Recognition of a CWF21 domain-containing protein by a nanobody

The target is a Lichtheimia CWF21 domain-containing protein, or possibly one domain of it: MPQQDKLNAQKIHQYLMELDSQAADTGRHRYTAKEVQYMQERLNEIEQLYKQDVLGEYTASKDDPEHQTQSQIANEIKSTRDTLKQMRNNAL

The starting binder is a nanobody: QVQLVESGGGLVQAGGSLRLSCAASGSIPRVEAVGWYRQAPGKQRELVAAIEGIVKLNYADSVKGRFTISRDNAKNTVYLQMNSLKPGDTAVYYCNLIGLRGDDYYDYWGQGTQVTVSS

Structure prediction before any mutation:
């Protein structure tokens, strides 16, 4: 399979950074469970894109910078998921 | 309140191209979907193209392969690139945004831009 280019990984990371910013901003104000659910659904989409990107890079070397970027994205997804769960507990 | 402003419509010969823009301003809600609808005289308004969530694209069968929807989040703008235009594409094109505020989803519409394709 052809190796996916860096733009796909960078785009996924950009989407995740935007969601993290939205979650932080939302958490500074009164928010509803539906607003958290919205962000959880966006995270599910990002995670699906990440999984497709990882599969597209199956043949890439483990020393490839793209592989290191994907590991960073995986950790960030996990962190964001935990944050949104906590916000759900405090939602209106 | 969000305001949607379309631009880029006009008169074009069959086979030609146009690019529509929809700029969102004001208090922009959490966007569930953005897209384009069109309405020809005497017909019901129909979906042309939409982006749902982050990347899910939905096109009417009649425009697949000819039209491309895209979004620039930094500019709060949605685009519709229309290629290989046909007289049957003649319509008023409306920008639509479905957004979440609090517990409720709301529909927002622009005023529309006329596209006329001559044979």
């Amino acid at each position: 399979m052809p190796q996916q280019d860096k733009l796909n990984a960078q785009k996924i990371h950009q989407y995740l950074m935007e969601l993290d910013s939205q979650a932080a901003d939302t958490g500074r104000h009164r928010y509803t469970a539906k607003e958290v659910q919205y962000m959880q659904e966006r995270l599910n989409e990002i995670e699906q894109l990440y999984k497709q990107d990882v599969l597209g890079e199956y043949t890439a070397s483990k020393d490839d910078p793209e592989h290191q970027t994907q590991s960073q994205i995986a950790n960030e997804i996990k962190s964001t998921r935990d944050t949104l769960k906590q916000m759900r507990n405090n939602a209106l | 309140q969000v305001q949607l402003v379309e631009s880029g419509g006009g008169l074009v010969q069959a086979g030609g191209s146009l690019r529509l823009s929809c700029a969102a301003s004001g208090s922009i809600p959490r966007v569930e979907a953005v897209g384009w609808y069109r309405q020809a005289p005497g017909k019901q308004r129909e979906l042309v193209a939409a982006i749902e969530g982050i990347v899910k694209l939905n096109y009417a069968d009649s425009v697949k392969g000819r039209f491309t929807i895209s979004r620039d989040n930094a500019k709060n703008t949605v685009y519709l690139q229309m290629n290989s235009l046909k007289p049957g594409d003649t319509a008023v094109y409306y920008c639509n945004l479905i957004g979440l505020r609090g517990d409720d989803y709301y529909d927002y519409w622009g005023q529309g831009t006329q596209v006329t394709v001559s044979s």

All structures and outcomes here are computational predictions, untested by experiment. Residues are numbered sequentially along each chain, without an antibody numbering scheme.

The site comprises two helical stretches of the target, Y15 to T26 and K34 to L49, and the loop between them. The nanobody's CDR1 lies around target Y38, CDR2 covers a patch including Y15, I46 and L49, and CDR3 meets T32, K34 and E35. The starting design is the first lead, and each round is compared with the current lead.

Round 1 makes L100W in CDR3, where leucine rests against target K34, E35 and Y38. Predicted affinity falls sharply. No reliable binding mode emerges, perhaps because the indole is too bulky for this spot.

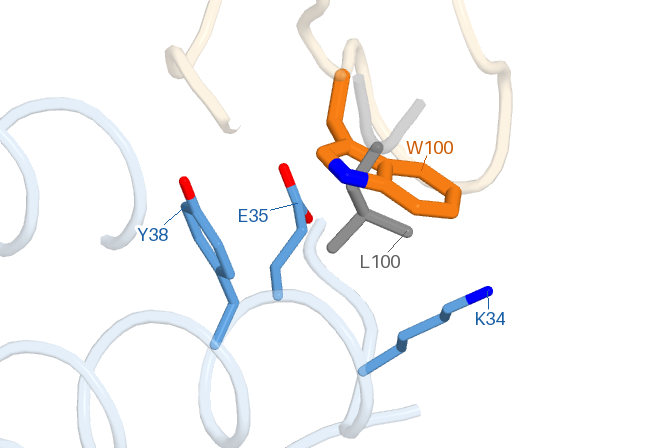
L100W beside target K34, E35 and Y38, with the old side chain gray, the new one orange and target residues blue. The close-ups each come from a single predicted structure, whose polar contacts are dashed; the text follows the consensus of the predictions, so the two can differ.

Round 2 combines P29S, E32P, I54L and Y105D. Binder E32 forms a salt bridge with target R42, and I54 contacts target Y15, R42, E45 and I46; the other two have little or no contact. The variant comes out far behind in the prediction, with no dependable placement. Proline removes a charge and may distort CDR1, although no mutation is isolated.

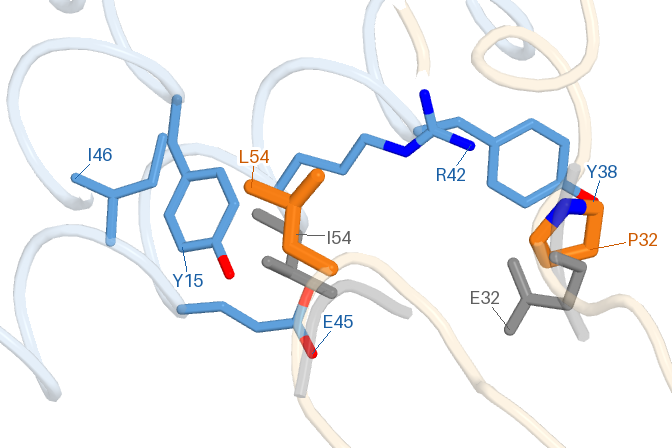
I54L and E32P near target Y15, Y38, R42, E45 and I46.

Round 3 makes R30Y in CDR1, where arginine hydrogen-bonds to target T26 and lies against E35 and Y38. Predicted affinity rises, and this becomes the current lead. Tyrosine gives up target T26, keeps E35 and Y38, and adds Q22 and M39. A broad ring probably fills this partly nonpolar space better than a charged chain.

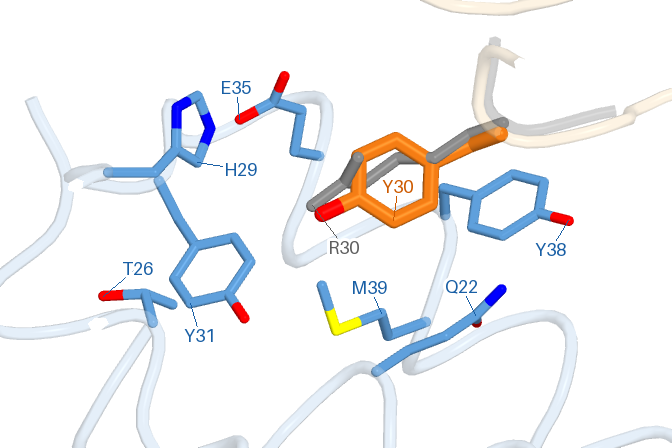
R30Y among target Q22, T26, E35, Y38 and M39.

Round 4 tries Y30M, E32R, I98K and R101G, replacing that ring, the partner of target R42 and two CDR3 residues with little or no contact. Predicted affinity is about unchanged, so the lead stays. Methionine keeps the ring's partners and adds target Y31, suggesting that aromaticity is dispensable. Binder R32 rests on target Y38, losing the salt bridge but also a possible repulsion from E41.

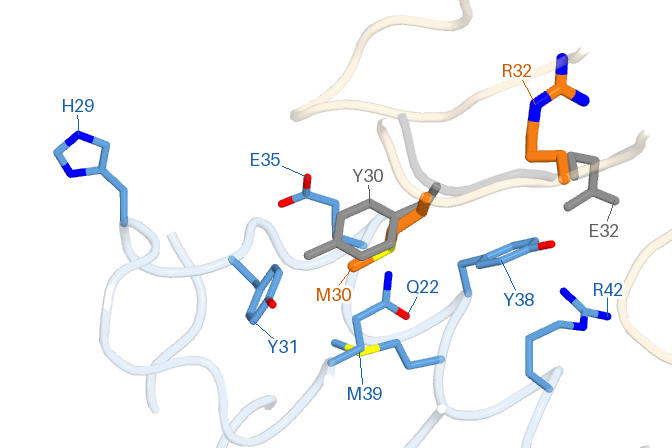
Y30M and E32R near target Y31, Y38, M39 and R42.

Round 5 introduces P29R, Y30F, I54L and G102Y. Binder P29 has no steady partner, Y30 and I54 occupy their helical patches, and G102 makes backbone hydrogen bonds to target T32 and E35. The set is predicted to improve binding and is carried forward. R29 gains a backbone hydrogen bond to target Q22, F30 adds target T26, and Y102 lies against target R30 and T32 while retaining the backbone bonds. Together these may outweigh the lost packing and salt bridge at target R42.

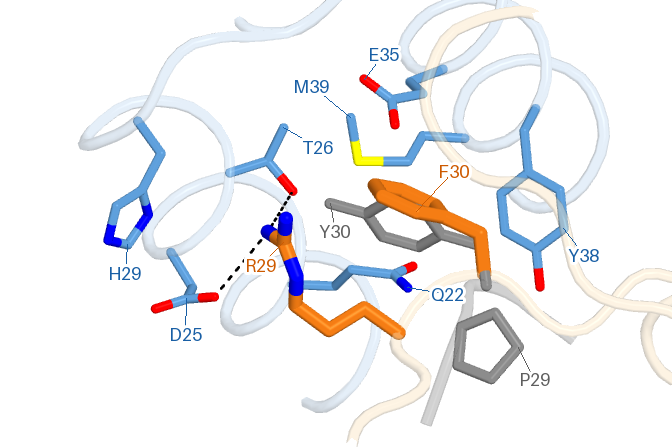
Y30F and P29R near target Q22, D25, T26 and Y38.

Round 6 makes D103S in CDR3, where aspartate touches target T32 and has a backbone hydrogen bond to K34. This is expected to hurt binding badly. Serine bonds to target E35 instead, and the nanobody shifts, moving its F30 from target T26 and E35 toward E18 and L19. Aspartate may set the register of the interface, since a short carboxylate suits the beginning of a helix.

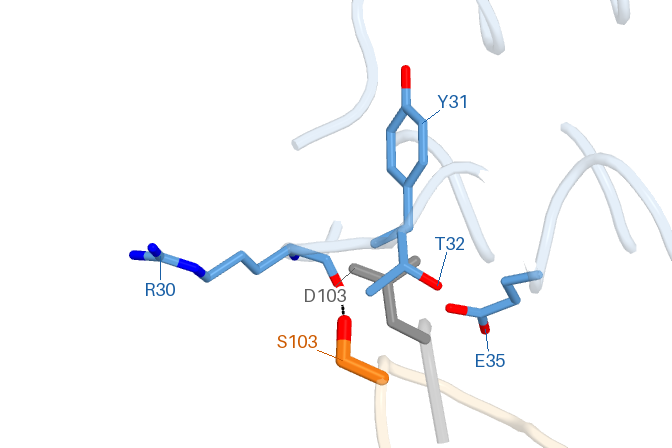
D103S near target T32 and E35, with the old binder superposed on the new pose.

Round 7 combines E32D, L57V, R101K and D103S. Of the old residues, only D103, at target T32 and K34, makes substantial contact. Predicted affinity drops steeply, and no convincing complex forms. D103S could suffice to explain this, given its effect alone.

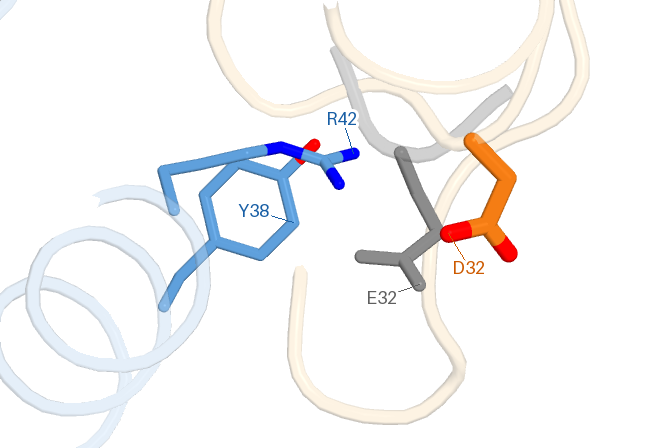
E32D beside target Y38 and R42.

Round 8 makes F30P, V31F, V55I and L57I. F30 sits between the target helices, V31 has a backbone hydrogen bond to target Y38, V55 touches target Y15 and L49, and L57 has no steady partner. The prediction puts this variant far behind, without a settled orientation. Losing the ring and constraining CDR1 with proline is one plausible cause.

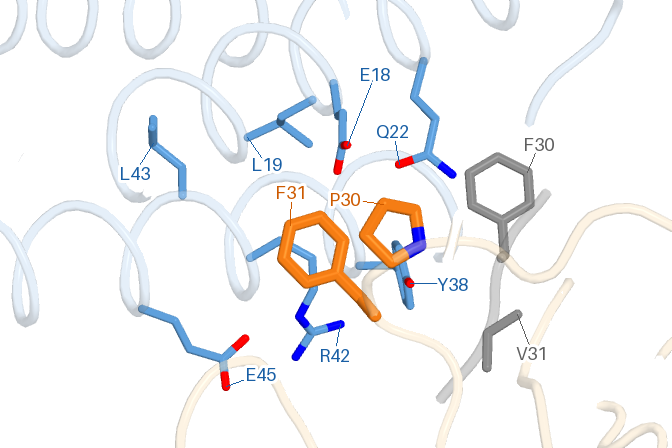
F30P and V31F near target Q22, Y38 and R42, superposed on the lead's pose.

Round 9 makes G53P in CDR2, where glycine only grazes target R42 and E45. The mutation is predicted to impair binding. Proline gains contact with target Y38 and R42, so the contacts do not explain the loss; the loop may need glycine's conformational freedom.

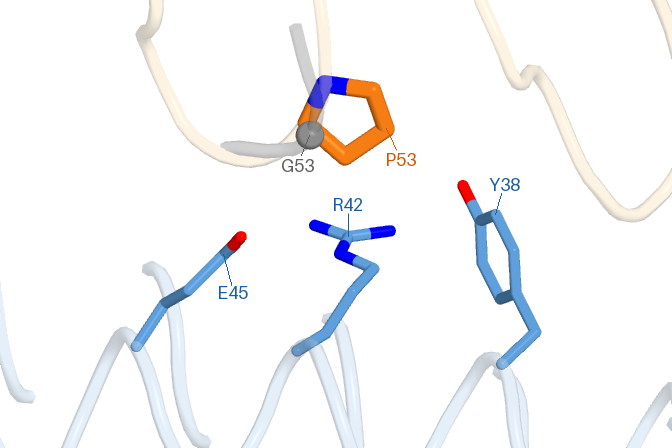
G53P beside target Y38, R42 and E45.

Round 10 tests D103L, replacing the aspartate at target T32 and K34. Predicted affinity falls a long way, and the binding mode becomes uncertain. Leucine branches like aspartate but is nonpolar, so this result and that of serine both suggest the carboxylate matters.

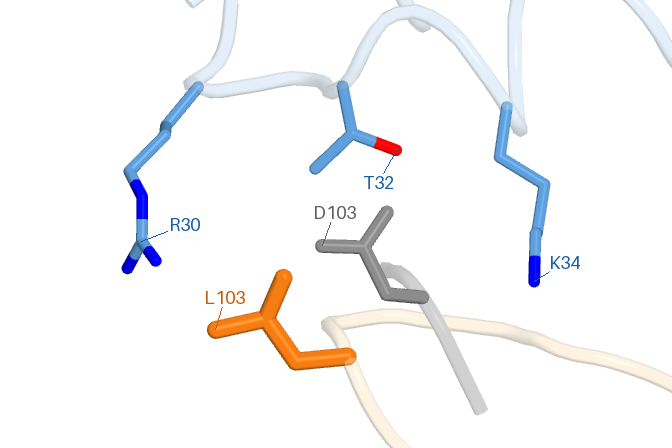
D103L near target R30, T32 and K34, superposed on the lead's pose.

Round 11 brings R29P, F30L, E32K and Y102G. R29 bonds to target Q22, F30 spans the helices, E32 brushes target Y38 and R42, and Y102 lies on the target loop. The variant comes out level in the prediction and is not kept. The Q22 bond disappears, but leucine still touches target Q22, E35 and Y38, and glycine preserves the backbone bonds. New contacts from binder L54 to target R42 and framework N73 to target E18 may offset the losses.

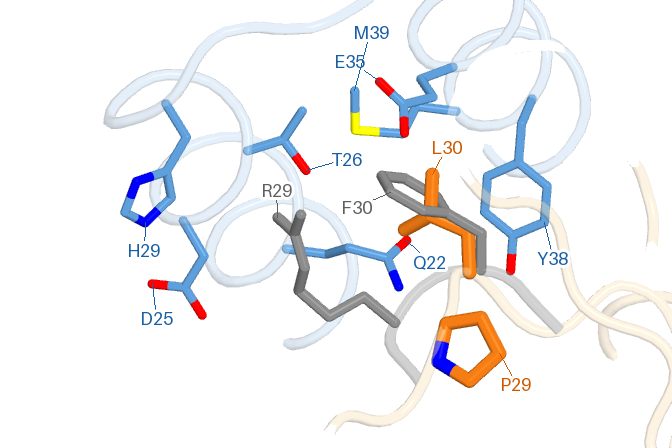
F30L and R29P near target Q22, T26, E35 and Y38.

Round 12 makes I28V, G99Q, R101D and Y105D. The first two positions lack steady partners, while R101 and Y105 skim target E35 and K34, respectively. The variant comes out ahead in the prediction and becomes the current lead. The contacts offer no clear reason: D101 sits near the like-charged target E35, and target Y38 gains contact with binder E32 while losing L100. An effect on loop shape is possible.

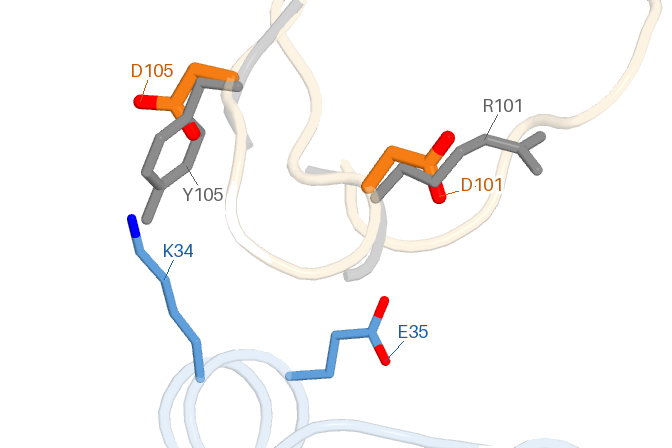
R101D and Y105D near target K34 and E35.

Round 13 combines R29I, F30V, V55T and Y102I. In the current lead, R29 forms a salt bridge with target D25 and hydrogen bonds to Q22 and T26. F30 lies between the helices, V55 on target Y15 and L49, and Y102 on target T32. The set is predicted to impair binding severely, leaving no reliable complex. Shrinking two adjacent CDR1 contact residues probably contributes.

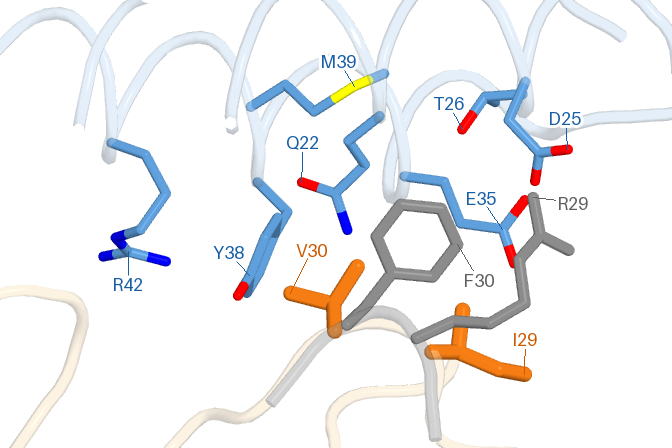
F30V and R29I near target Q22, D25, T26 and Y38, superposed on the lead's pose.

Round 14 tries G53K, V55P, L100F and Y102N. G53 grazes target R42 and E45, V55 meets target Y15 and L49, and L100 and Y102 cover target T32, K34 and E35. Predicted affinity falls heavily. Although K53 gains a salt bridge to target E41, N102 loses its hold and binder F30 slips off target T26 and M39. The new ion pair apparently cannot repay the disturbed fit.

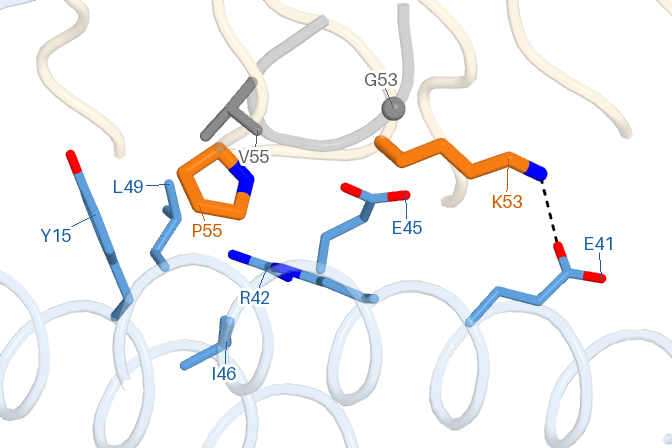
V55P and G53K near target Y15, E41, I46 and L49.

Round 15 makes R29D, E52K, G53E and V55I. R29 pairs with target D25, E52 and G53 lightly touch target E45, and V55 rests on target Y15 and L49. These mutations are expected to hurt greatly, and no clear binding mode remains. Repulsion between binder D29 and target D25 may contribute, as may the loss of glycine.

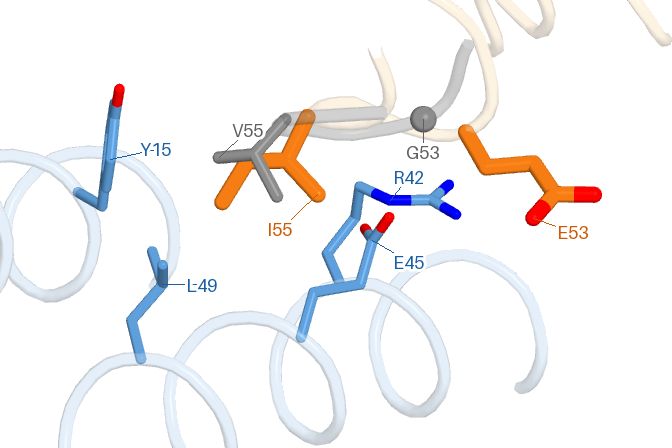
V55I and G53E near target Y15, R42, E45 and L49, superposed on the lead's pose.

Round 16 tests F30V alone, replacing the ring that contacts target Q22, T26, E35, Y38 and M39. Predicted affinity plunges, with no trustworthy placement. Short, beta-branched valine probably cannot reach across a space accessible to phenylalanine, tyrosine, methionine and leucine.

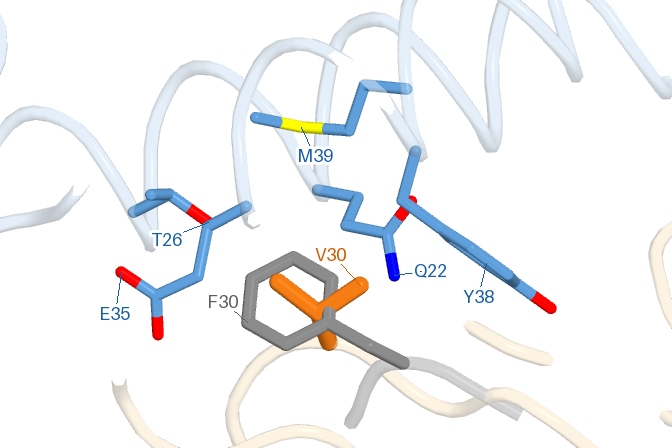
F30V among target Q22, T26, E35, Y38 and M39.

Round 17 combines R29H, G53D, D101V and D103G. R29 bonds to target Q22, D25 and T26, G53 skims target R42 and E45, D101 neighbors target E35, and D103 bonds to target K34. The variant lands far behind in the prediction, without a defined complex. Changes at 53 and 103 are likely contributors, since both positions are sensitive on their own.

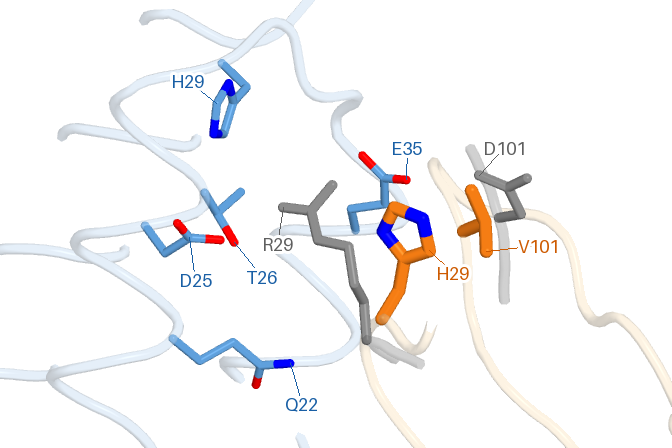
R29H and D101V near target Q22, D25, T26 and E35, superposed on the lead's pose.

Round 18 makes R29Y, F30H, V31I and L54E. The three CDR1 residues engage target Q22, D25, Y38 and their neighbors, while L54 lies against target Y15, E45 and I46. Predicted binding is much weaker, and no credible arrangement appears. Glutamate may be ill suited to a nonpolar patch beside target E45, and histidine too polar for position 30.

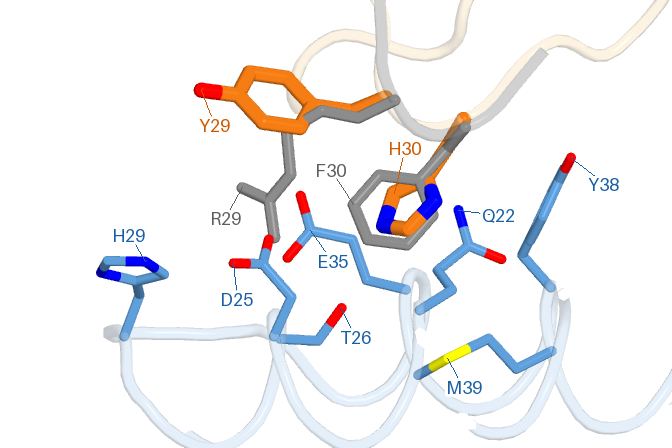
F30H and R29Y near target Q22, D25, Y38 and M39, superposed on the lead's pose.

The best design is the lead from round 12, carrying I28V, P29R, R30F, I54L, G99Q, R101D, G102Y and Y105D. It comes out far ahead of the start in the prediction, with moderate confidence in its modelled interface.

Its sequence is: QVQLVESGGGLVQAGGSLRLSCAASGSVRFVEAVGWYRQAPGKQRELVAAIEGLVKLNYADSVKGRFTISRDNAKNTVYLQMNSLKPGDTAVYYCNLIQLDYDDDYDYWGQGTQVTVSS

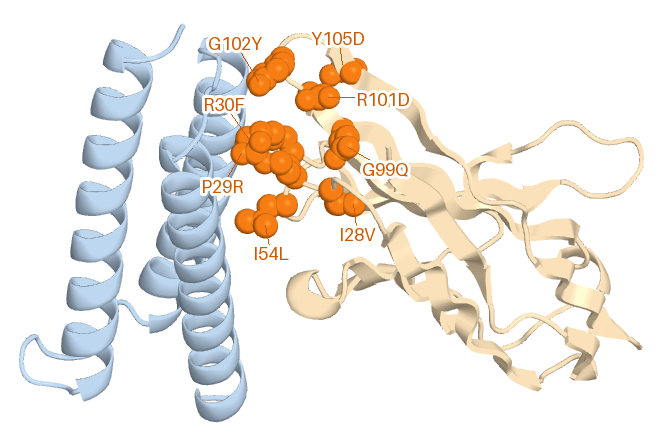
The final complex, with the target pale blue, the binder pale orange and side chains that differ from the start as orange spheres.

Against this target, the predictions favor a large hydrophobic side chain at binder position 30, reaching between target Q22, Y38 and M39. Phenylalanine and tyrosine serve, while methionine and leucine are tolerated in combination with other mutations. Arginine at 29 complements target D25, though its contribution is never isolated. In CDR2, the favored designs keep glycine at 53 and aliphatic residues at 54 and 55 against target Y15, I46 and L49. In CDR3, they keep leucine at 100, backbone hydrogen bonds from 102 to target T32 and E35, and aspartate at 103 beside target K34.

The clearest things to avoid, each predicted to hurt on its own, are valine at binder position 30, proline at 53, tryptophan at 100, and serine or leucine at 103. The salt bridge to target R42 appears dispensable when the three loops otherwise fit their patches.